A Minibinder for the Mth938 Domain-Containing Protein

The surface to be covered on the target, the Mth938 domain-containing protein, is a mixed patch of strands, loops and helices. An exposed tryptophan sits among polar and charged side chains, with a methionine and a cysteine nearby. The binder is a small helical protein of 67 residues. Every structure and every outcome below was computed by a prediction model; nothing has been tested at the bench.

Target sequence: MASPTIASLSWGQMKVQGSTLTYKDCKVWPGGSRAWDWRETGTEHSPGVQPADVKEVAEKGVQTLVIGRGMSEALKVPPSTVEYLQKQGINVRVLQTEQAVKEYNALVAQGVRVGGVFHSTC
Starting binder sequence: SPPESEEERLLRLQRLFARLLVRMIRMLKRMGMSRERIKRIIRRFVREFAGDIFIFDDDVFDDLWQQ

Here is the predicted structure of the unmutated complex.
């Protein structure tokens, strides 16, 4: 299953290839996407992205996981979350969300099994 | 160099507007206003000056509040 392309990004809005939904925060993996609902894990901008936020995507067998940490980089990504992914042999990319989407789509075009979690506001 | 696309321009304007809102929130905090009153003021301001081009909900307010 191929990773879907992120078709568009603007403030608070993301569209993913193969989905009719518009996401504010989203999870993307080979073969799928869904809304990233911070209430499921209790995530806030600080201390930031938790292992529980990335576990679902990591379990899809991705080689690389891209984290878009917001348009103003307000979303923290603690070392524990990065270490959680690295222990599973996953390459981790933490970037401002515009750059994260560009890198994610480049990896899709290269045929990499890439997943991601993206925050499209602050 | 190629000119900025319409999508890039919109995103840049949205980011600038978000920075303005953060400065407004900081000012209103310094005035001692409650979080809920600030939220109502900012929501009205967004509606009046940005209309539909700036998504503003409780999650966005939380994002701006923490900056």
């Amino acid at each position: 299953m191929a990773s879907p392309t992120i078709a568009s990004l603007s403030w608070g809005q993301m569209k993913v290839q193969g989905s009719t939904l518009t996401y504010k925060d989203c999870k993307v993996w080979p073969g799928g996407s869904r809304a990233w609902d911070w209430r499921e894990t209790g995530t806030e901008h600080s201390p930031g992205v938790q292992p529980a936020d990335v576990k679902e995507v990591a379990e899809k067998g991705v080689q690389t996981l891209v984290i878009g940490r917001g348009m103003s980089e307000a979303l923290k990504v603690p070392p524990s979350t990065v270490e959680y992914l690295q222990k599973q042999g996953i390459n981790v990319r933490v970037l401002q969300t515009e750059q994260a989407v560009k890198e994610y789509n480049a990896l899709v075009a290269q045929g990499v099994r890439v997943g991601g979690v993206f925050h499209s506001t602050c | 160099s190629p000119p900025e696309s319409e999508e890039e321009r919109l995103l840049r304007l949205q980011r600038l507007f978000a920075r303005l809102l953060v400065r407004m929130i900081r000012m209103l905090k310094r005035m001692g206003m409650s979080r809920e009153r600030i939220k109502r003021i900012i929501r009205r301001f967004v509606r009046e000056f940005a209309g539909d081009i700036f998504i503003f909900d409780d999650d966005v307010f939380d994002d701006l509040w923490q900056q």

On the target, the tryptophan is W11. Around it lie Q13, K24, D25, H45, M71, E98, H119, T121 and C122. In the starting model, the binder's helix 1 set L11 against S10, M71 and E98, placed Q14 and A18 on W11, and paired R15 with E98 in a salt bridge. The loop before helix 3 brought F54 to W11 and I55 to W11 and Q13. Helix 3 and the tail supplied D59 near K24, D63 near H45, H119 and T121, L64 on C122, and Q66 and Q67 at the edge. This design was the first incumbent. Each trial changed the incumbent of the moment and was compared with it.

1. Trial 1 made two changes, L11D and F54I. In the incumbent, L11 on helix 1 lay against S10, M71 and E98 of the target, and F54 in the loop covered W11. With L11D and F54I present, the binder's hold on the target was predicted to loosen, and the incumbent stayed. The model no longer placed the binder with confidence, so no new contacts can be read. An acid at position 11 would sit near the target's own acid, E98, which probably hurt, but the two changes cannot be separated.

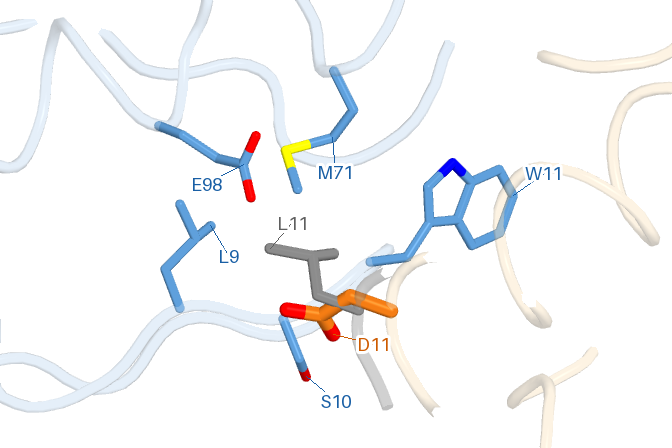
L11D, with the old side chain in gray, the new one in orange and the target's L9, S10, W11, M71 and E98 in blue. Only one of the repeated predictions is pictured each time, with dashes for its possible hydrogen bonds; the description keeps to bonds found in a majority of the models.

2. Trial 2 made four changes: A18Q, F54Y, D59P and L64Y. A18 and F54 both met W11, D59 lay along K24, and L64 touched C122. Under this set, predicted affinity for the target went down, and the incumbent stayed. No reliable pose came back. Proline commonly disturbs helices, and D59 sits in helix 3, so D59P is a reasonable suspect, though the trial does not isolate it.

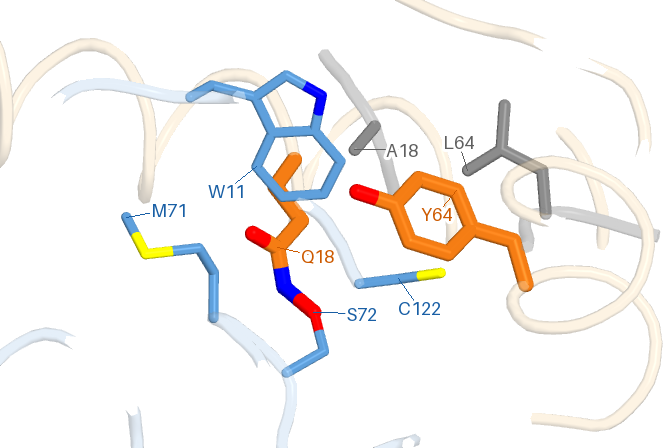
A18Q and L64Y, drawn with W11, M71, S72 and C122 of the target.

3. Trial 3 made one change, V60D. V60, on helix 3, had only slight contact with W11 and T121. For the V60D mutant, target binding was predicted to be diminished, and the incumbent stayed. The binder's placement became uncertain. The likely reason is that a charged side chain replaced a greasy one beside the tryptophan.

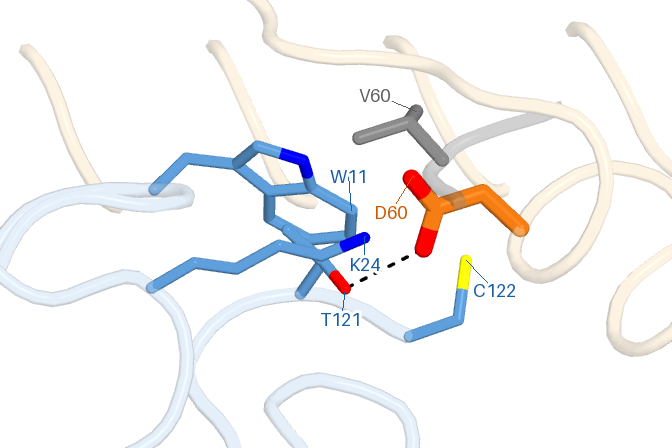
V60D, drawn with W11, K24, T121 and C122 of the target.

4. Trial 4 made two changes, F54L and D59I. F54 covered W11, and D59 lay along K24. The affinity of the F54L, D59I variant was predicted to decrease, and the incumbent stayed. Again the model gave no trustworthy pose. F54L gave up an aromatic ring facing W11, and D59I gave up a negative charge beside a lysine; either loss could have contributed.

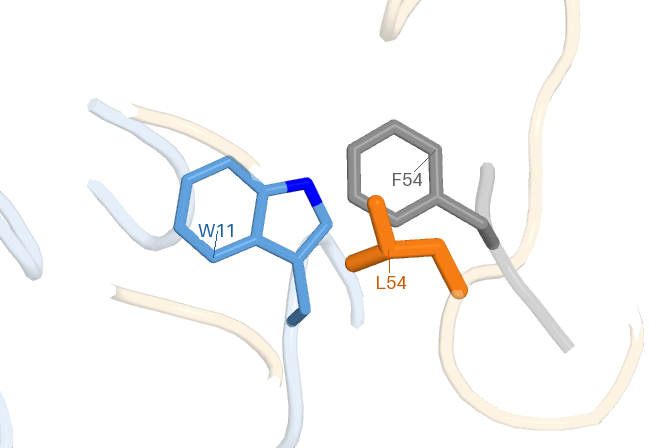
F54L, drawn with W11 of the target.

5. Trial 5 made one change, F54Y, at the loop residue resting on W11. With F54Y present, the binder's hold on the target was predicted to loosen, and the incumbent stayed. The pose could not be trusted. Tyrosine keeps the ring but adds a hydroxyl, so the added polarity may have been unwelcome in this greasy contact.

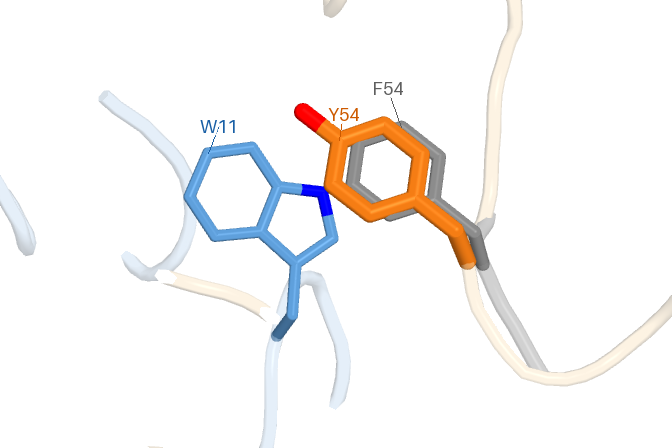
F54Y, drawn with W11 of the target.

6. Trial 6 made one change, L64R. L64, on helix 3, touched C122 near the target's C-terminal end. Under L64R, predicted affinity went down, and the incumbent stayed. The model lost its confident placement here too. Arginine is larger than leucine and carries a charge, which probably suits this spot poorly.

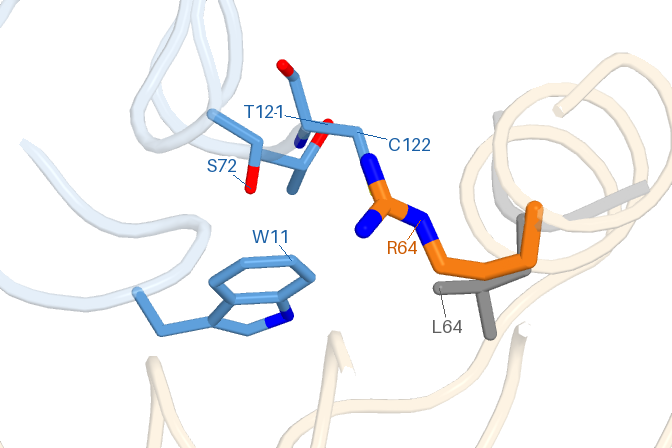
L64R, laid onto the earlier design's pose, with W11, S72, T121 and C122 of the target.

7. Trial 7 made two changes, A18G and I55K. A18 lay against W11; I55 touched Q13 and made a hydrogen bond to W11 through its own backbone. For the A18G, I55K mutant, target binding was predicted to be greatly enhanced, and both changes were carried forward in a new incumbent. G18 now only grazed W11, while K55 kept its contact with Q13 but lost the backbone bond. L64 moved from C122 to W11, and the side chains of D63 and Q66 gained hydrogen bonds to the backbone of C122 and H45. A polar-ended side chain may suit Q13 better than isoleucine did, but the trial does not divide the credit between the changes.

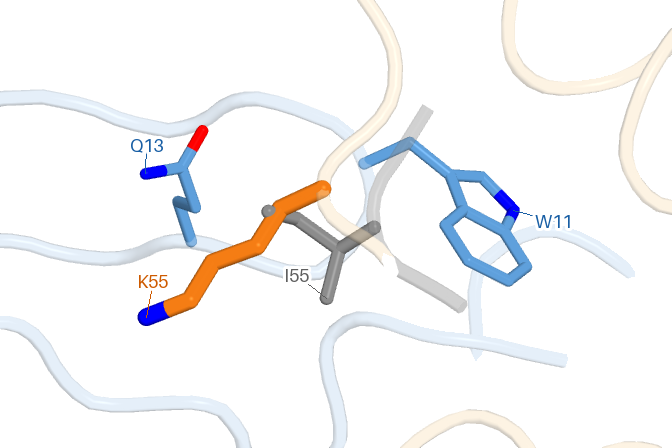
I55K, drawn with W11 and Q13 of the target.

8. Trial 8 made four changes: R19Q, L28M, R35K and K55E. R19 grazed S72, L28 and R35 had no steady contact with the target, and K55 lay against Q13. The affinity of this variant was predicted to decrease sharply, and the incumbent stayed. E55 formed a hydrogen bond with Q13, yet D59 lost K24, L64 lost W11 and Q67 lost its bond to H45. One new bond evidently did not make up for the wider losses, whose source among the four changes is unclear.

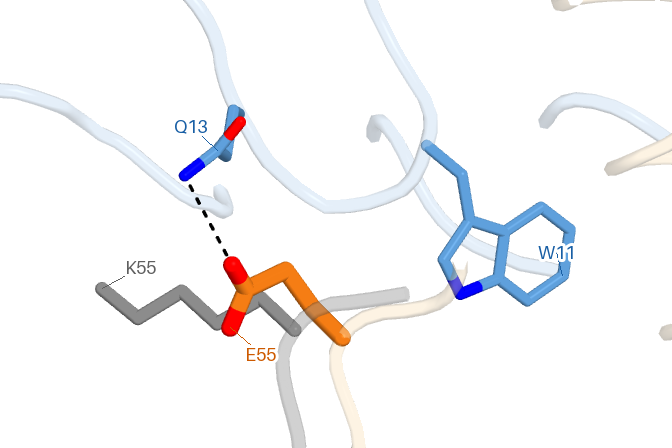
K55E, drawn with W11 and Q13 of the target.

9. Trial 9 made one change, L10R, on helix 1 at a position with no steady contact with the target. With L10R present, the binder's hold on the target was predicted to tighten greatly, and the change was carried forward. R10 still touched nothing on the target. Elsewhere, D63 gave up its bonds to H45, H119 and the backbone of C122 for a salt bridge with K24, although it also came close to the like-charged D25. The contacts do not show how a change at position 10 led to this.

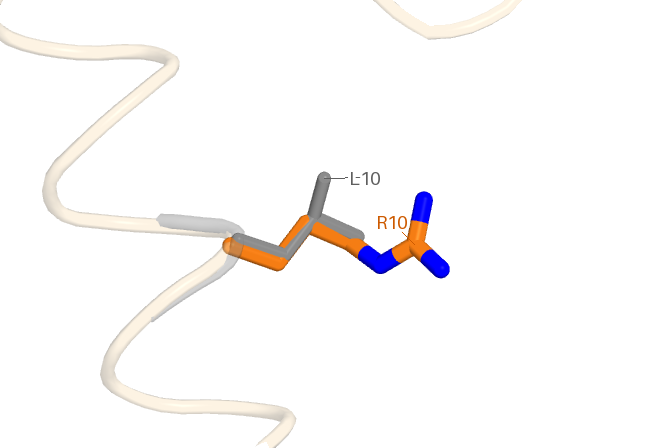
L10R, with no target residue close enough to be drawn.

10. Trial 10 made four changes: Q14E, R15Q, K55Y and D63G. Q14 lay on W11 and bonded to its backbone, R15 touched M71 and paired with E98, K55 met Q13, and D63 held K24 and T121. Under this set, predicted affinity went down, and the incumbent stayed. The binder shifted on the target. E14 kept the contacts of Q14, Q15 kept only a hydrogen bond to E98, Y55 moved to G12 and K24 with a backbone bond to W11, and G63 had little contact left. Two salt bridges were gone, a plausible cause of the loss, though not a proven one.

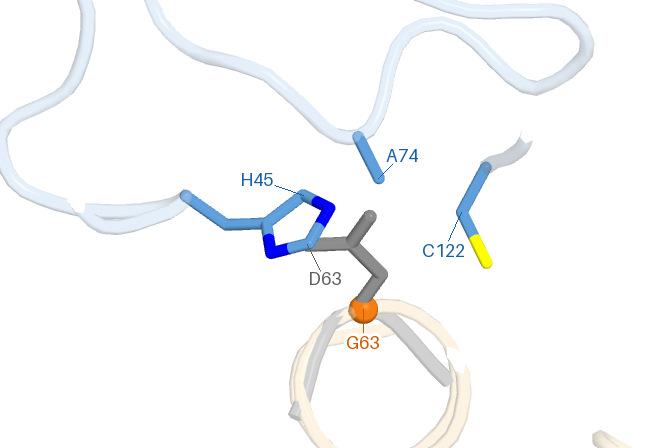
D63G, with the old binder laid onto the new pose and H45, A74 and C122 of the target.

11. Trial 11 made two changes, R15Q and K55Q. R15 paired with E98 and touched M71, and K55 lay against Q13. For the R15Q, K55Q mutant, target binding was predicted to be greatly diminished, and the incumbent stayed. Q15 met W11 and M71 but no longer E98, and Q55 scarcely reached Q13. D63 returned to H45, H119 and the backbone of C122, losing K24. Both changes removed a positive charge, and the loss of the pairing with E98 probably mattered.

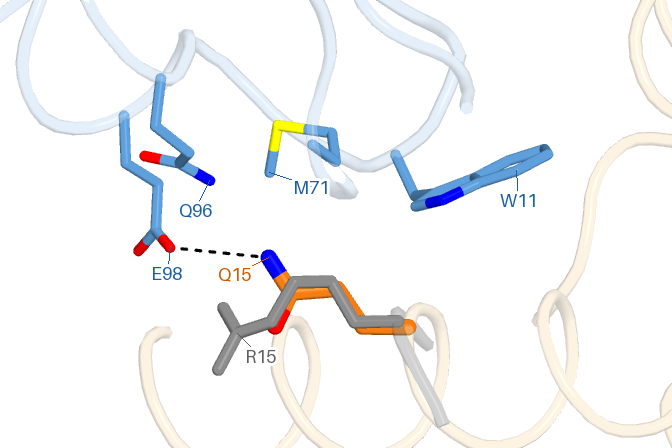
R15Q, drawn with W11, M71, Q96 and E98 of the target.

12. Trial 12 made four changes: E8M, Q14F, R15E and F54M. E8 grazed K102, Q14 bonded to the backbone of W11, R15 paired with E98, and F54 covered W11. The affinity of this variant was predicted to decrease sharply, and the incumbent stayed. No dependable pose was returned. R15E would set one acid against another at E98, the most obvious conflict, but the other three changes remain possible contributors.

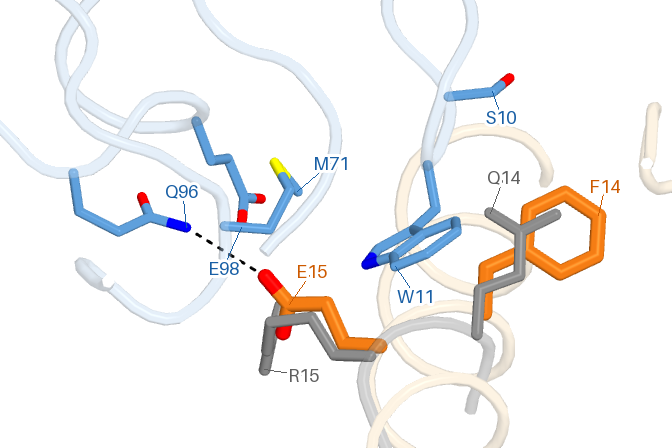
R15E and Q14F, drawn with S10, W11, M71, Q96 and E98 of the target.

13. Trial 13 made four changes: F49Y, D52G, F54M and D59S. F49 and D52 had no steady contact with the target, F54 covered W11, and D59 lay along K24. With these four present, the binder's hold on the target was predicted to tighten, and all four were carried forward. M54 still covered W11, and S59 added a hydrogen bond to K24, while Q66 lost its side-chain bond to H45. Methionine is greasy and flexible, which may let it serve against W11, but no single change can claim the gain.

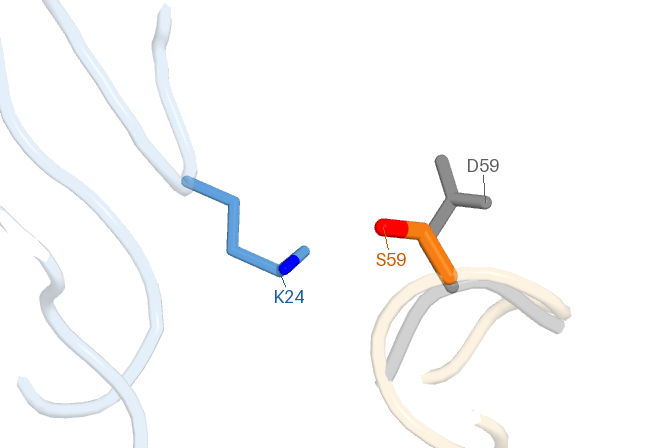
D59S, drawn with K24 of the target.

14. Trial 14 made one change, L16E, on helix 1 at a position with no steady contact with the target. Under L16E, predicted affinity held about steady, and the incumbent stayed. E16 also touched nothing on the target, which fits the small effect.

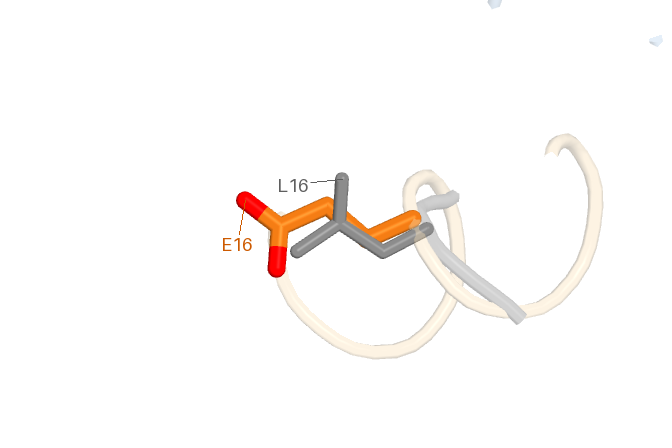
L16E, with no target residue close enough to be drawn.

15. Trial 15 made four changes: E7P, R15K, V60Q and L64N. E7 grazed L9, R15 held E98 and M71, and V60 and L64 both lay on W11. For this mutant, target binding was predicted to be greatly diminished, and the incumbent stayed. The binder could not be placed with confidence. V60Q and L64N both put polar groups where greasy ones had met W11, a likely part of the trouble. R15K kept the charge, so its share is hard to judge.

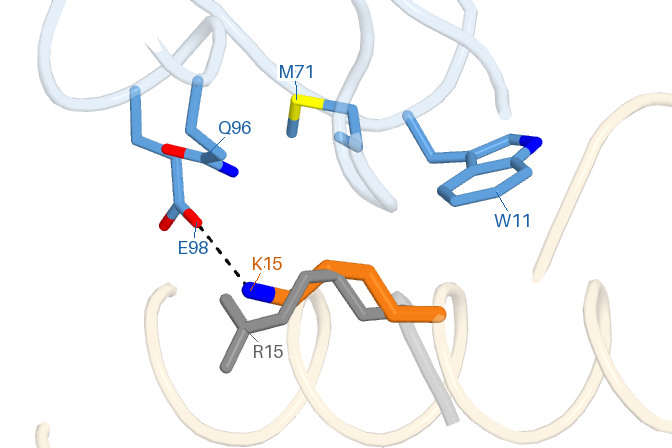
R15K, drawn with W11, M71, Q96 and E98 of the target.

16. Trial 16 made one change, L11I. L11 touched S10 and E98. The affinity of the L11I variant was predicted to decrease, and the incumbent stayed. I11 kept E98 but lost S10, and Q67 lost A74. Isoleucine is as greasy as leucine but branches differently, so shape probably matters here.

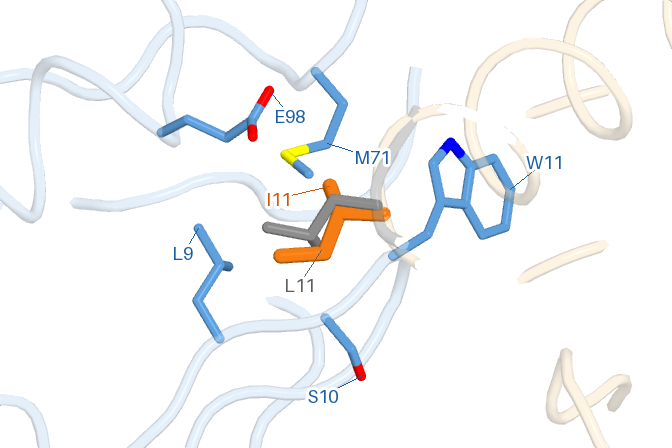
L11I, drawn with L9, S10, W11, M71 and E98 of the target.

The best design overall was therefore the incumbent set in trial 13. It carries L10R, A18G, F49Y, D52G, F54M, I55K and D59S, and it was predicted to bind far better than the starting design, with a confidently modelled interface.

Final binder sequence: SPPESEEERRLRLQRLFGRLLVRMIRMLKRMGMSRERIKRIIRRFVREYAGGIMKFDDSVFDDLWQQ

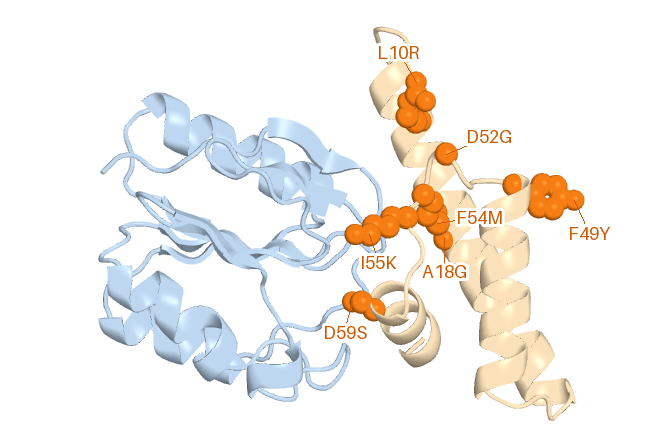
The whole final complex, with the target in pale blue, the binder in pale orange and the side chains that differ from the start as orange spheres.

What this target wants from a binder, as far as the predictions go, is a greasy center with well-placed charges around it. W11 is the center. Positions 60 and 64 favor greasy side chains: V60D and L64R each lost when tried alone. Position 54 also favors a greasy residue. Tyrosine lost there alone, while methionine appeared in both a losing set and a winning one, so its neighbors matter. Position 11 favors leucine, since even isoleucine lost.

Around that center, the predictions favor arginine at 15, facing E98. Every replacement there came in a losing set, so the case is strong but not isolated. Lysine at 55 is favored in the same guarded way: glutamate, tyrosine and glutamine all lost, each alongside other changes. Near K24, an acid at 63 and a small polar residue at 59 appear in the best design, though neither was tested alone. Q14 bonds to the backbone of W11 and is best left in place until a single change says otherwise.

The things to avoid are charge or added polarity against W11, and an acid facing E98. Positions away from the target still deserve attention: L10R brought a large predicted gain without touching the target, while L16E changed little.